# Designing a helical minibinder for bacterial thioredoxin

Thioredoxin is a small redox protein that reduces disulfide bonds in other proteins, using a pair of cysteines. The target here was a bacterial version, and the binder was a 72-residue minibinder.

Target sequence: MAGPNTLEFTDENFEAEVEGAGVPVLVDFWAEWCGPCQMLGPVIDELATDFNDRARVGKLDFDAAPQTAARFGVHSIPTVILFHEGKEVDRIVGLRPKADYQKRLEALLASA

Starting binder: MRRRRRRRRLEEEFMQMMQDNFEAVRRYFMRRIRRLRAAGQHEEARELRRQYERHLDQAYEDYRDLYRQLFE

Co-folded model of the target and the binder:
Amino acid sequence: MAGPNTLEFTDENFEAEVEGAGVPVLVDFWAEWCGPCQMLGPVIDELATDFNDRARVGKLDFDAAPQTAARFGVHSIPTVILFHEGKEVDRIVGLRPKADYQKRLEALLASA
Amino acid sequence: MRRRRRRRRLEEEFMQMMQDNFEAVRRYFMRRIRRLRAAGQHEEARELRRQYERHLDQAYEDYRDLYRQLFE
């Protein structure tokens, strides 16, 4: 279950919510069975709160959204993909410290 | 002394959590692979097996890095 500022992305809403966004979007690809993904969950919730009015931050269940996972070639989880102006601009494969995600979001906001 | 015992206890709990997760992931993927094989979907089963193996490689690295962050 995502935190109060964390969005839920699905095959059904991905185009509108991620590709149609007017701000940068961070998408955390995860699954219930994935232990490291569970460890990343709270970090993603913190980022969602920290960037609430500047970026969209959300989670995508790898098992429930297979079309989107396949479309972006997500081969292992956790994987975080950053989107700007409807396009993938960066990705982080595996579990990283919060600062790594934060720096990348801040860089996108600064380049805007 | 107490800090050292607590750390060793936490390390044991971490290792147990990691082992439990690897077993849960194995059960998750093997059940699905067996279902695909039983349905005659052999190429899909092979792809799911490769996905499982990629996840294992990544999970090992993630748990190793998390262990270092927490205990080193």
């Amino acid at each position: 279950m995502a935190g109060p500022n964390t969005l839920e992305f699905t095959d059904e809403n991905f185009e509108a919510e991620v590709e149609g966004a007017g701000v940068p979007v961070l998408v955390d690809f995860w699954a219930e069975w994935c232990g490291p993904c569970q460890m990343l969950g709270p970090v993603i919730d913190e980022l969602a709160t920290d960037f609430n009015d500047r970026a969209r931050v959300g989670k995508l269940d790898f098992d429930a959204a297979p079309q989107t996972a396949a479309r972006f070639g997500v081969h292992s989880i956790p994987t975080v993909i950053l989107f700007h102006e409807g396009k993938e601009v960066d990705r982080i494969v595996g579990l990283r410290p919060k600062a790594d995600y934060q720096k990348r979001l801040e860089a996108l906001l600064a380049s805007a | 002394m107490r800090r050292r015992r607590r750390r060793r206890r936490l390390e044991e709990e971490f290792m147990q959590m990691m082992q439990d997760n690897f077993e849960a992931v194995r059960r998750y993927f093997m059940r699905r692979i067996r279902r695909l094989r039983a349905a005659g979907q052999h190429e899909e089963a092979r792809e799911l097996r490769r996905q499982y193996e990629r996840h294992l490689d990544q999970a090992y690295e993630d748990y190793r890095d998390l262990y270092r962050q927490l205990f080193e």

The site centered on the target's active-site stretch, W33, C34, G35 and P36, with M39 further along the helix that begins there. Around it lay loop residues F62, D63, H75 to P78, G94 and L95, plus V93 on a strand. The binder met this surface with two helices.

Every structure and binding outcome below came from computational prediction, with nothing measured in the lab. Each design was compared with its parent, the best design up to that point.

## 1. Y28H

Y28, on the binder's first helix, lay against the target's W33 and hydrogen bonded to both W33 and D63. With histidine there, predicted binding was stronger, and this design became the parent.

H28 made the same contacts, while binder R32 gained a salt bridge to target D63. The smaller ring may have left room for that charge pair while still offering a flat, polar partner to the tryptophan.

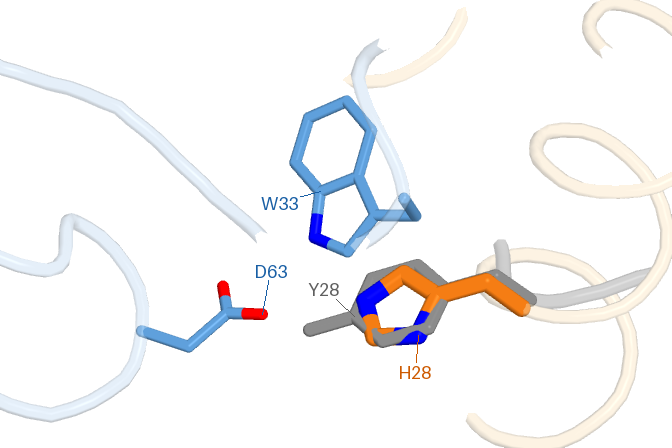
Y28H beside target W33 and D63, with the old side chain in gray, the new one in orange and target residues in blue. In every panel, a dashed line is a polar contact in that particular model; the text goes by what most predictions agree on, which may be fewer bonds.

## 2. Q51L

On the second helix, Q51 rested against the target's F62. The leucine version ranked better, so L51 was carried forward along with H28.

L51 still touched F62. Elsewhere, binder Y63 reached target G35, and binder H55 lost touch with target I77. A nonpolar side chain probably suited the phenyl ring better than an amide, which is costly to strip of water.

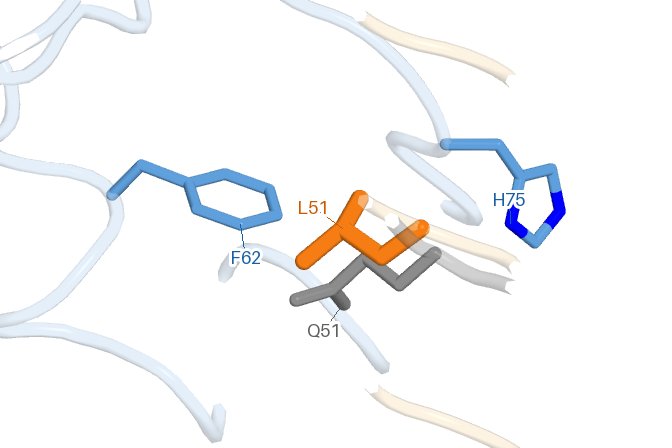
Q51L with target F62 and H75.

## 3. Y63W/L66R

Binder Y63 covered the target's G35, P36 and M39, and binder L66 also leaned on M39. Replacing both gave a much lower predicted affinity.

W63 kept the tyrosine's partners, and R66 touched target L95 as well as M39, but binder R54 lost its hold on target H75. The bulkier ring may have shifted the helix, or the charge may have suited the nonpolar patch poorly. The two effects could not be separated.

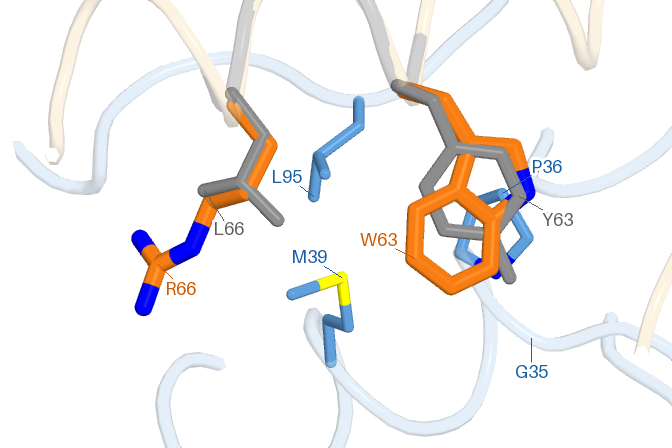
Y63W/L66R with target G35, P36, M39 and L95.

## 4. R54L/A59K

Binder R54 lay along the target's H75 and hydrogen bonded to its backbone, while A59 only grazed target P36. This pair of substitutions ranked far worse.

The model found no reliable placement for the binder. Leucine could not supply the arginine's hydrogen bond, and lysine brought a long, charged chain toward a largely nonpolar spot. Either might have been responsible.

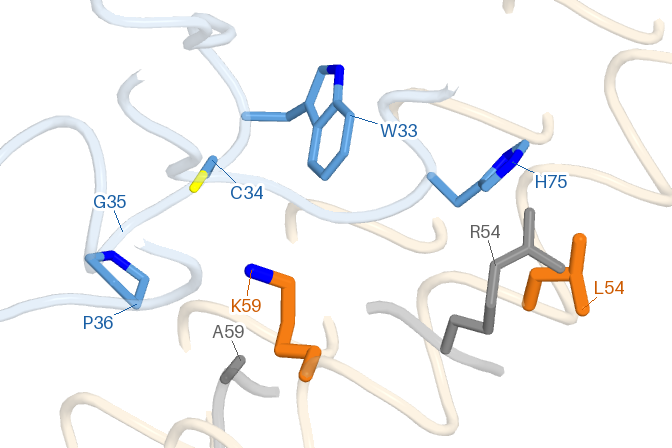
R54L/A59K with target W33, C34, G35, P36 and H75.

## 5. Q58N

Q58, midway along the second helix, touched the target's S76 and G94. Shortened to asparagine, the design was predicted to bind more weakly.

N58 hydrogen bonded to S76 but no longer reached G94. Binder A59 settled against target P36, and R54 stopped lying along H75. The new bond apparently did not make up for the glutamine's reach across two loops.

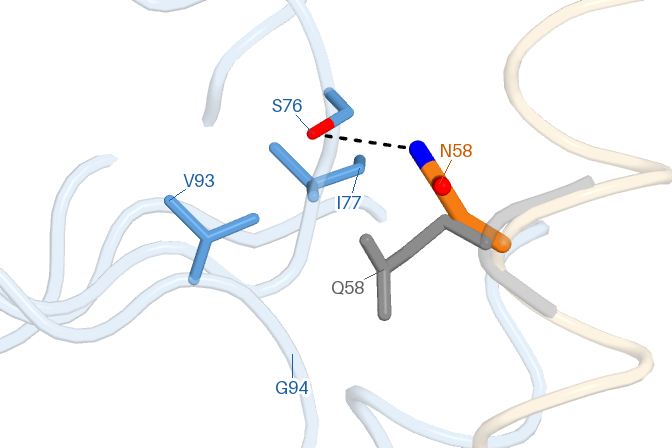
Q58N with target S76, I77, V93 and G94.

## 6. H28K

In the parent, H28 sat against the target's W33 and hydrogen bonded to it. Predicted affinity was far lower with lysine.

K28 still touched W33, but the hydrogen bond was gone. A positive charge near target D63 might look attractive, yet a flexible chain seemed a poor replacement for a compact ring that held its polar atoms in place.

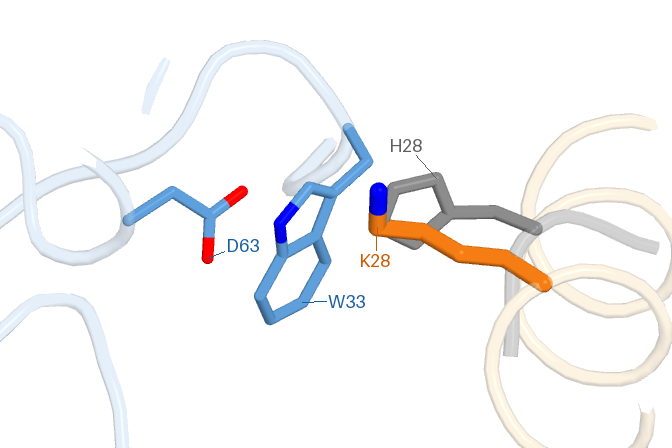
H28K with target W33 and D63.

## 7. R32I/Y63Q

Binder R32 formed the salt bridge with target D63, and binder Y63 lay over target G35, P36 and M39. With both substituted, the design ranked much worse.

The binder adopted a different pose, in which I32 touched target P66 and Q63 had no consistent partner. Losing a charge pair on one helix and an aromatic contact on the other plausibly unseated it, though the share of each was unclear.

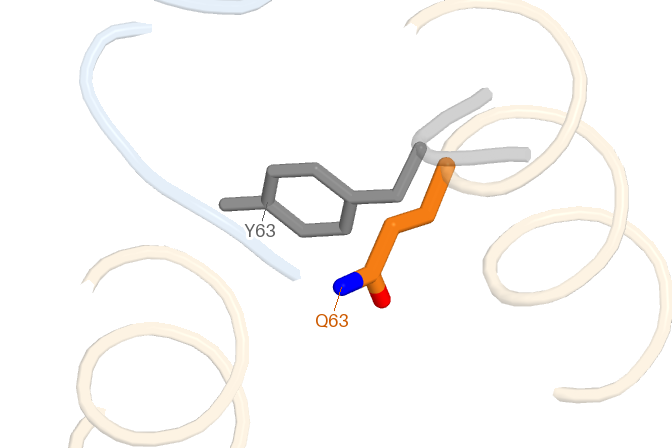
Y63Q, with the old binder laid onto the new pose and no target residue close enough to be drawn.

## 8. Q58F

Phenylalanine next replaced Q58, the glutamine spanning the target's S76 and G94. Predicted binding was much weaker.

No trustworthy pose emerged, so there were no new contacts to interpret. A large, rigid ring may not have fitted between these loops, and it offered nothing polar to their backbone.

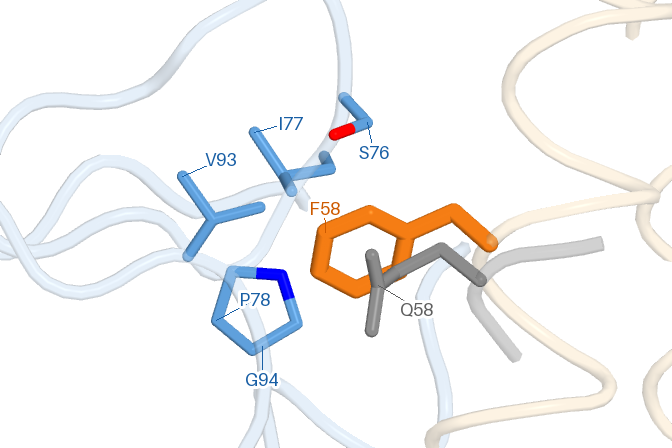
Q58F with target S76, I77, P78, V93 and G94.

## 9. H55N/A59I

Binder H55 touched the target's W33 and C34. One helical turn away, A59 made only glancing contact with target P36. The double substitution was predicted to bind more tightly and became the parent, keeping H28 and L51.

N55 touched W33 and S76 and hydrogen bonded to the backbone of H75 and I77, while I59 nestled against W33, C34 and P36. Binder H28 again bonded to target D63, and L51 reached H75. Meanwhile, R54 gave up its backbone bond and Y63 left G35.

The two new residues appeared to divide the work, with an amide satisfying exposed loop backbone and a branched hydrocarbon covering the active site. This comparison alone could not credit either one.

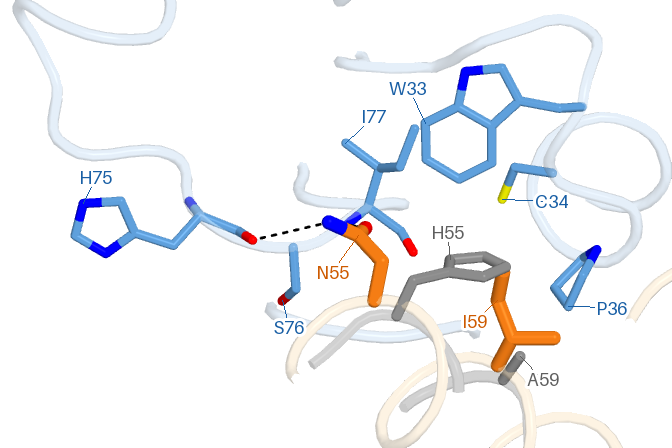
H55N/A59I with target W33, C34, P36, H75, S76 and I77.

## 10. R54H

By now, binder R54 simply rested against the target's H75. Histidine left predicted affinity essentially unchanged, and the parent was retained.

H54 made the same contact, suggesting that arginine's length and full charge were not essential here.

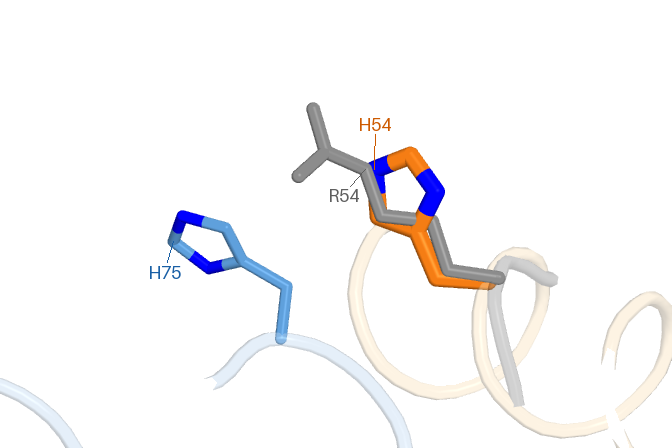
R54H beside target H75.

## 11. F29Q

F29 was among the first-helix residues gathered around the target's W33. The glutamine variant ranked far worse.

Its position on the target could not be predicted with confidence. The tryptophan probably needed the broad nonpolar surface of the phenyl ring, which may also have helped hold the binder's helices together.

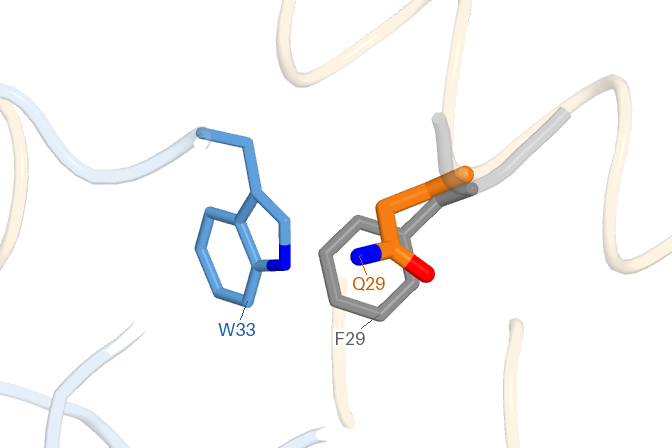
F29Q near target W33, with the variant laid onto the earlier design's pose.

## 12. F29N/D62L

Besides F29's contact with W33, this design altered binder D62, which touched the target's P36, G94 and L95 and hydrogen bonded to the L95 backbone. Predicted affinity fell steeply.

Again the binding mode was uncertain. Leucine could not make the aspartate's hydrogen bond, but an amide at position 29 had already been very costly alone, so the result said little about D62L itself.

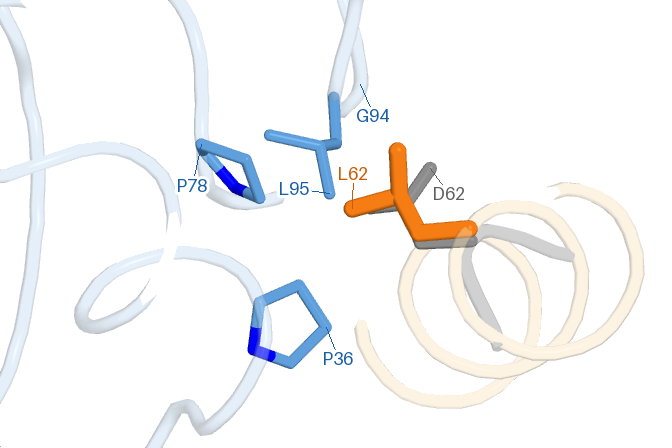
D62L near target P36, P78, G94 and L95, with the variant laid onto the earlier design's pose.

## 13. N21M/R54M

N21, on the first helix, hydrogen bonded to the backbone of the target's W33 and G35, and binder R54 touched target H75. With methionine at both positions, the design was predicted to bind far more weakly.

The model could not settle on a pose. Methionine cannot reproduce asparagine's backbone bonds, which made N21M a reasonable suspect, although R54M may have contributed.

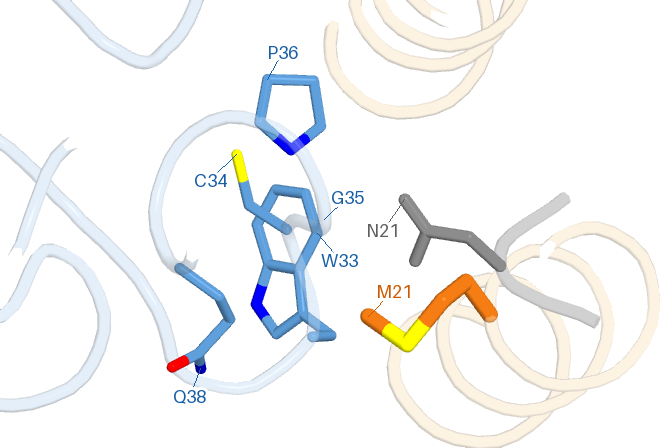
N21M with target W33, C34, G35, P36 and Q38.

## 14. N21M/R54E

Methionine again replaced N21, the partner of the W33 and G35 backbone, while glutamate replaced R54 beside target H75. This combination ranked much worse than the parent.

It too lacked a dependable pose. The shared substitution strengthened the suspicion about N21M. Still, it was never tested alone, and reversing the charge at position 54 could have had its own cost.

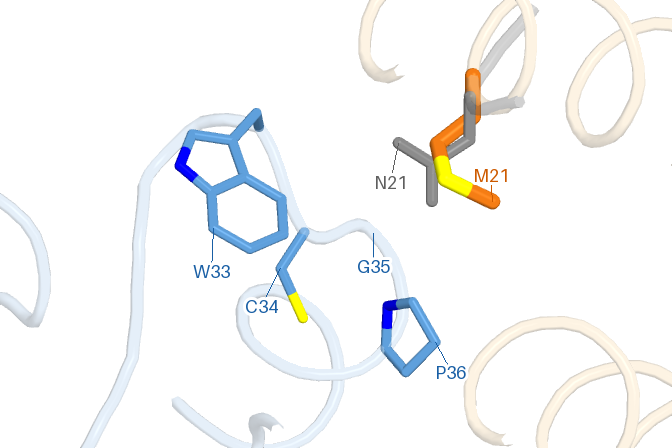
N21M near target W33, C34, G35 and P36, with the variant laid onto the earlier design's pose.

## 15. I59V

Binder I59 covered the target's W33, C34 and P36. Trimming it to valine weakened predicted binding.

V59 reached only P36, and neighboring Q58 lost contact with target G94. Valine is also branched and nonpolar, so isoleucine's extra carbon probably mattered for reaching the tryptophan and cysteine.

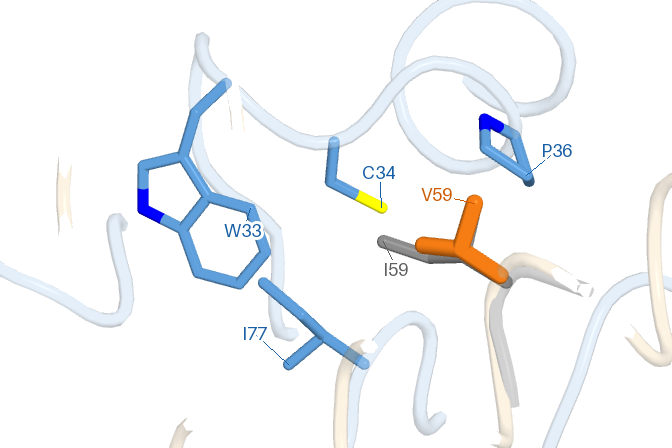
I59V with target W33, C34, P36 and I77.

## 16. R54N/N55A

Binder R54 lay against target H75, while N55 touched W33 and S76 and bonded to the backbone of H75 and I77. Changing both lowered predicted affinity.

N54 picked up a hydrogen bond to the H75 backbone, but A55 retained only the W33 contact. Moving the amide one position along apparently failed to replace its grip on the loop, though neither substitution was isolated.

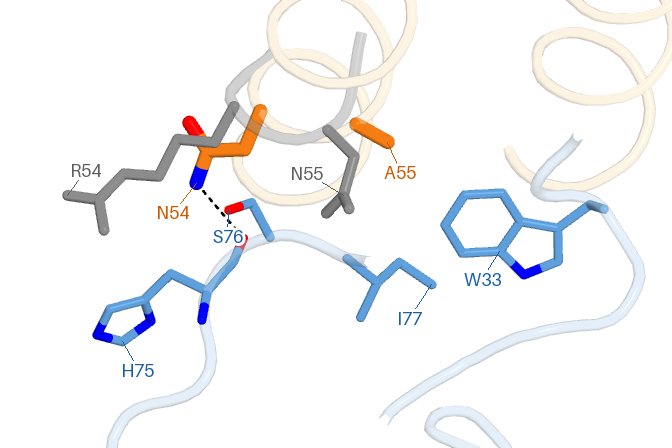
R54N/N55A with target W33, H75, S76 and I77.

## 17. Q58L

Leucine was tried in place of Q58, which still touched the target's S76 and G94. The design ranked far worse.

L58 met S76, I77 and V93 instead, and binder N55 lost contact with S76. The added nonpolar contacts looked favorable and did not readily explain so large a drop. Taken with asparagine and phenylalanine, the result suggested that this position needed both glutamine's length and its polar tip.

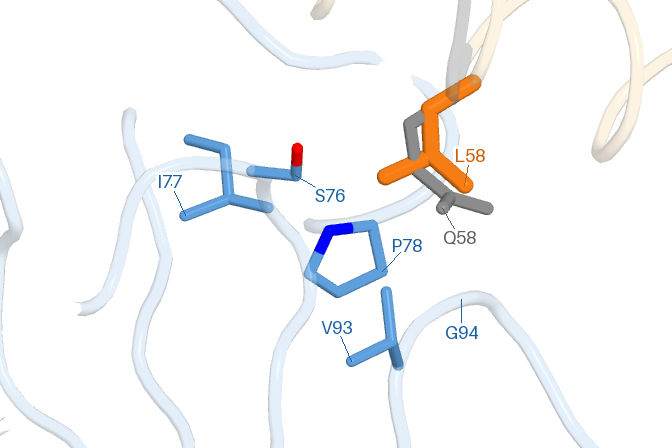
Q58L with target S76, I77, P78, V93 and G94.

## 18. I59A

Binder I59, seated against the target's W33, C34 and P36, was returned to alanine with N55 left in place. Predicted binding was weaker.

A59 made no lasting contact with the target. This isolated a contribution from isoleucine alongside N55 and, like the valine result, pointed to a space that needed filling.

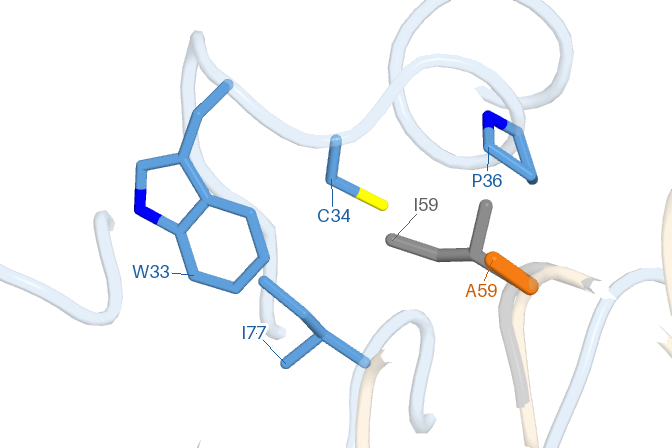
I59A with target W33, C34, P36 and I77.

## What the predictions favor

The best design overall was design 9, carrying Y28H/Q51L/H55N/A59I. It ranked far better than the starting binder, and its interface was predicted with confidence.

Final binder: MRRRRRRRRLEEEFMQMMQDNFEAVRRHFMRRIRRLRAAGQHEEARELRRLYERNLDQIYEDYRDLYRQLFE

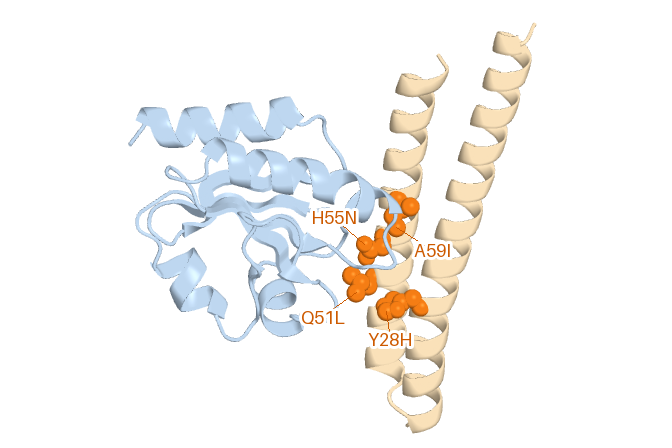
The whole final complex, with the target in pale blue, the binder in pale orange and the side chains that differ from the start as orange spheres.

The predictions favored surrounding the target's W33 with close-fitting side chains. Binder V25 and F29 supplied nonpolar surface, H28 a small ring able to hydrogen bond, and I59 enough bulk to reach C34 and P36 as well. Leucine at binder position 51 suited target F62. Binder M17, Y63 and L66 covered the nonpolar patch around target M39, although none was tested alone.

Polar residues belonged where the target exposed backbone or charge. Binder N21 bonded to W33 and G35, N55 to H75 and I77, and D62 to L95, while R32 paired with target D63. These were changed only in combinations, so their individual value remained an inference. Position 58 preferred glutamine to every alternative tried, whereas position 54 accepted histidine as readily as arginine.

The predictions argued against lysine at binder position 28, an amide at 29, a shorter or hydrophobic residue at 58, and anything smaller than isoleucine at 59. They also counseled caution about replacing backbone-bonding residues with nonpolar ones, or disturbing the cover over P36 and M39.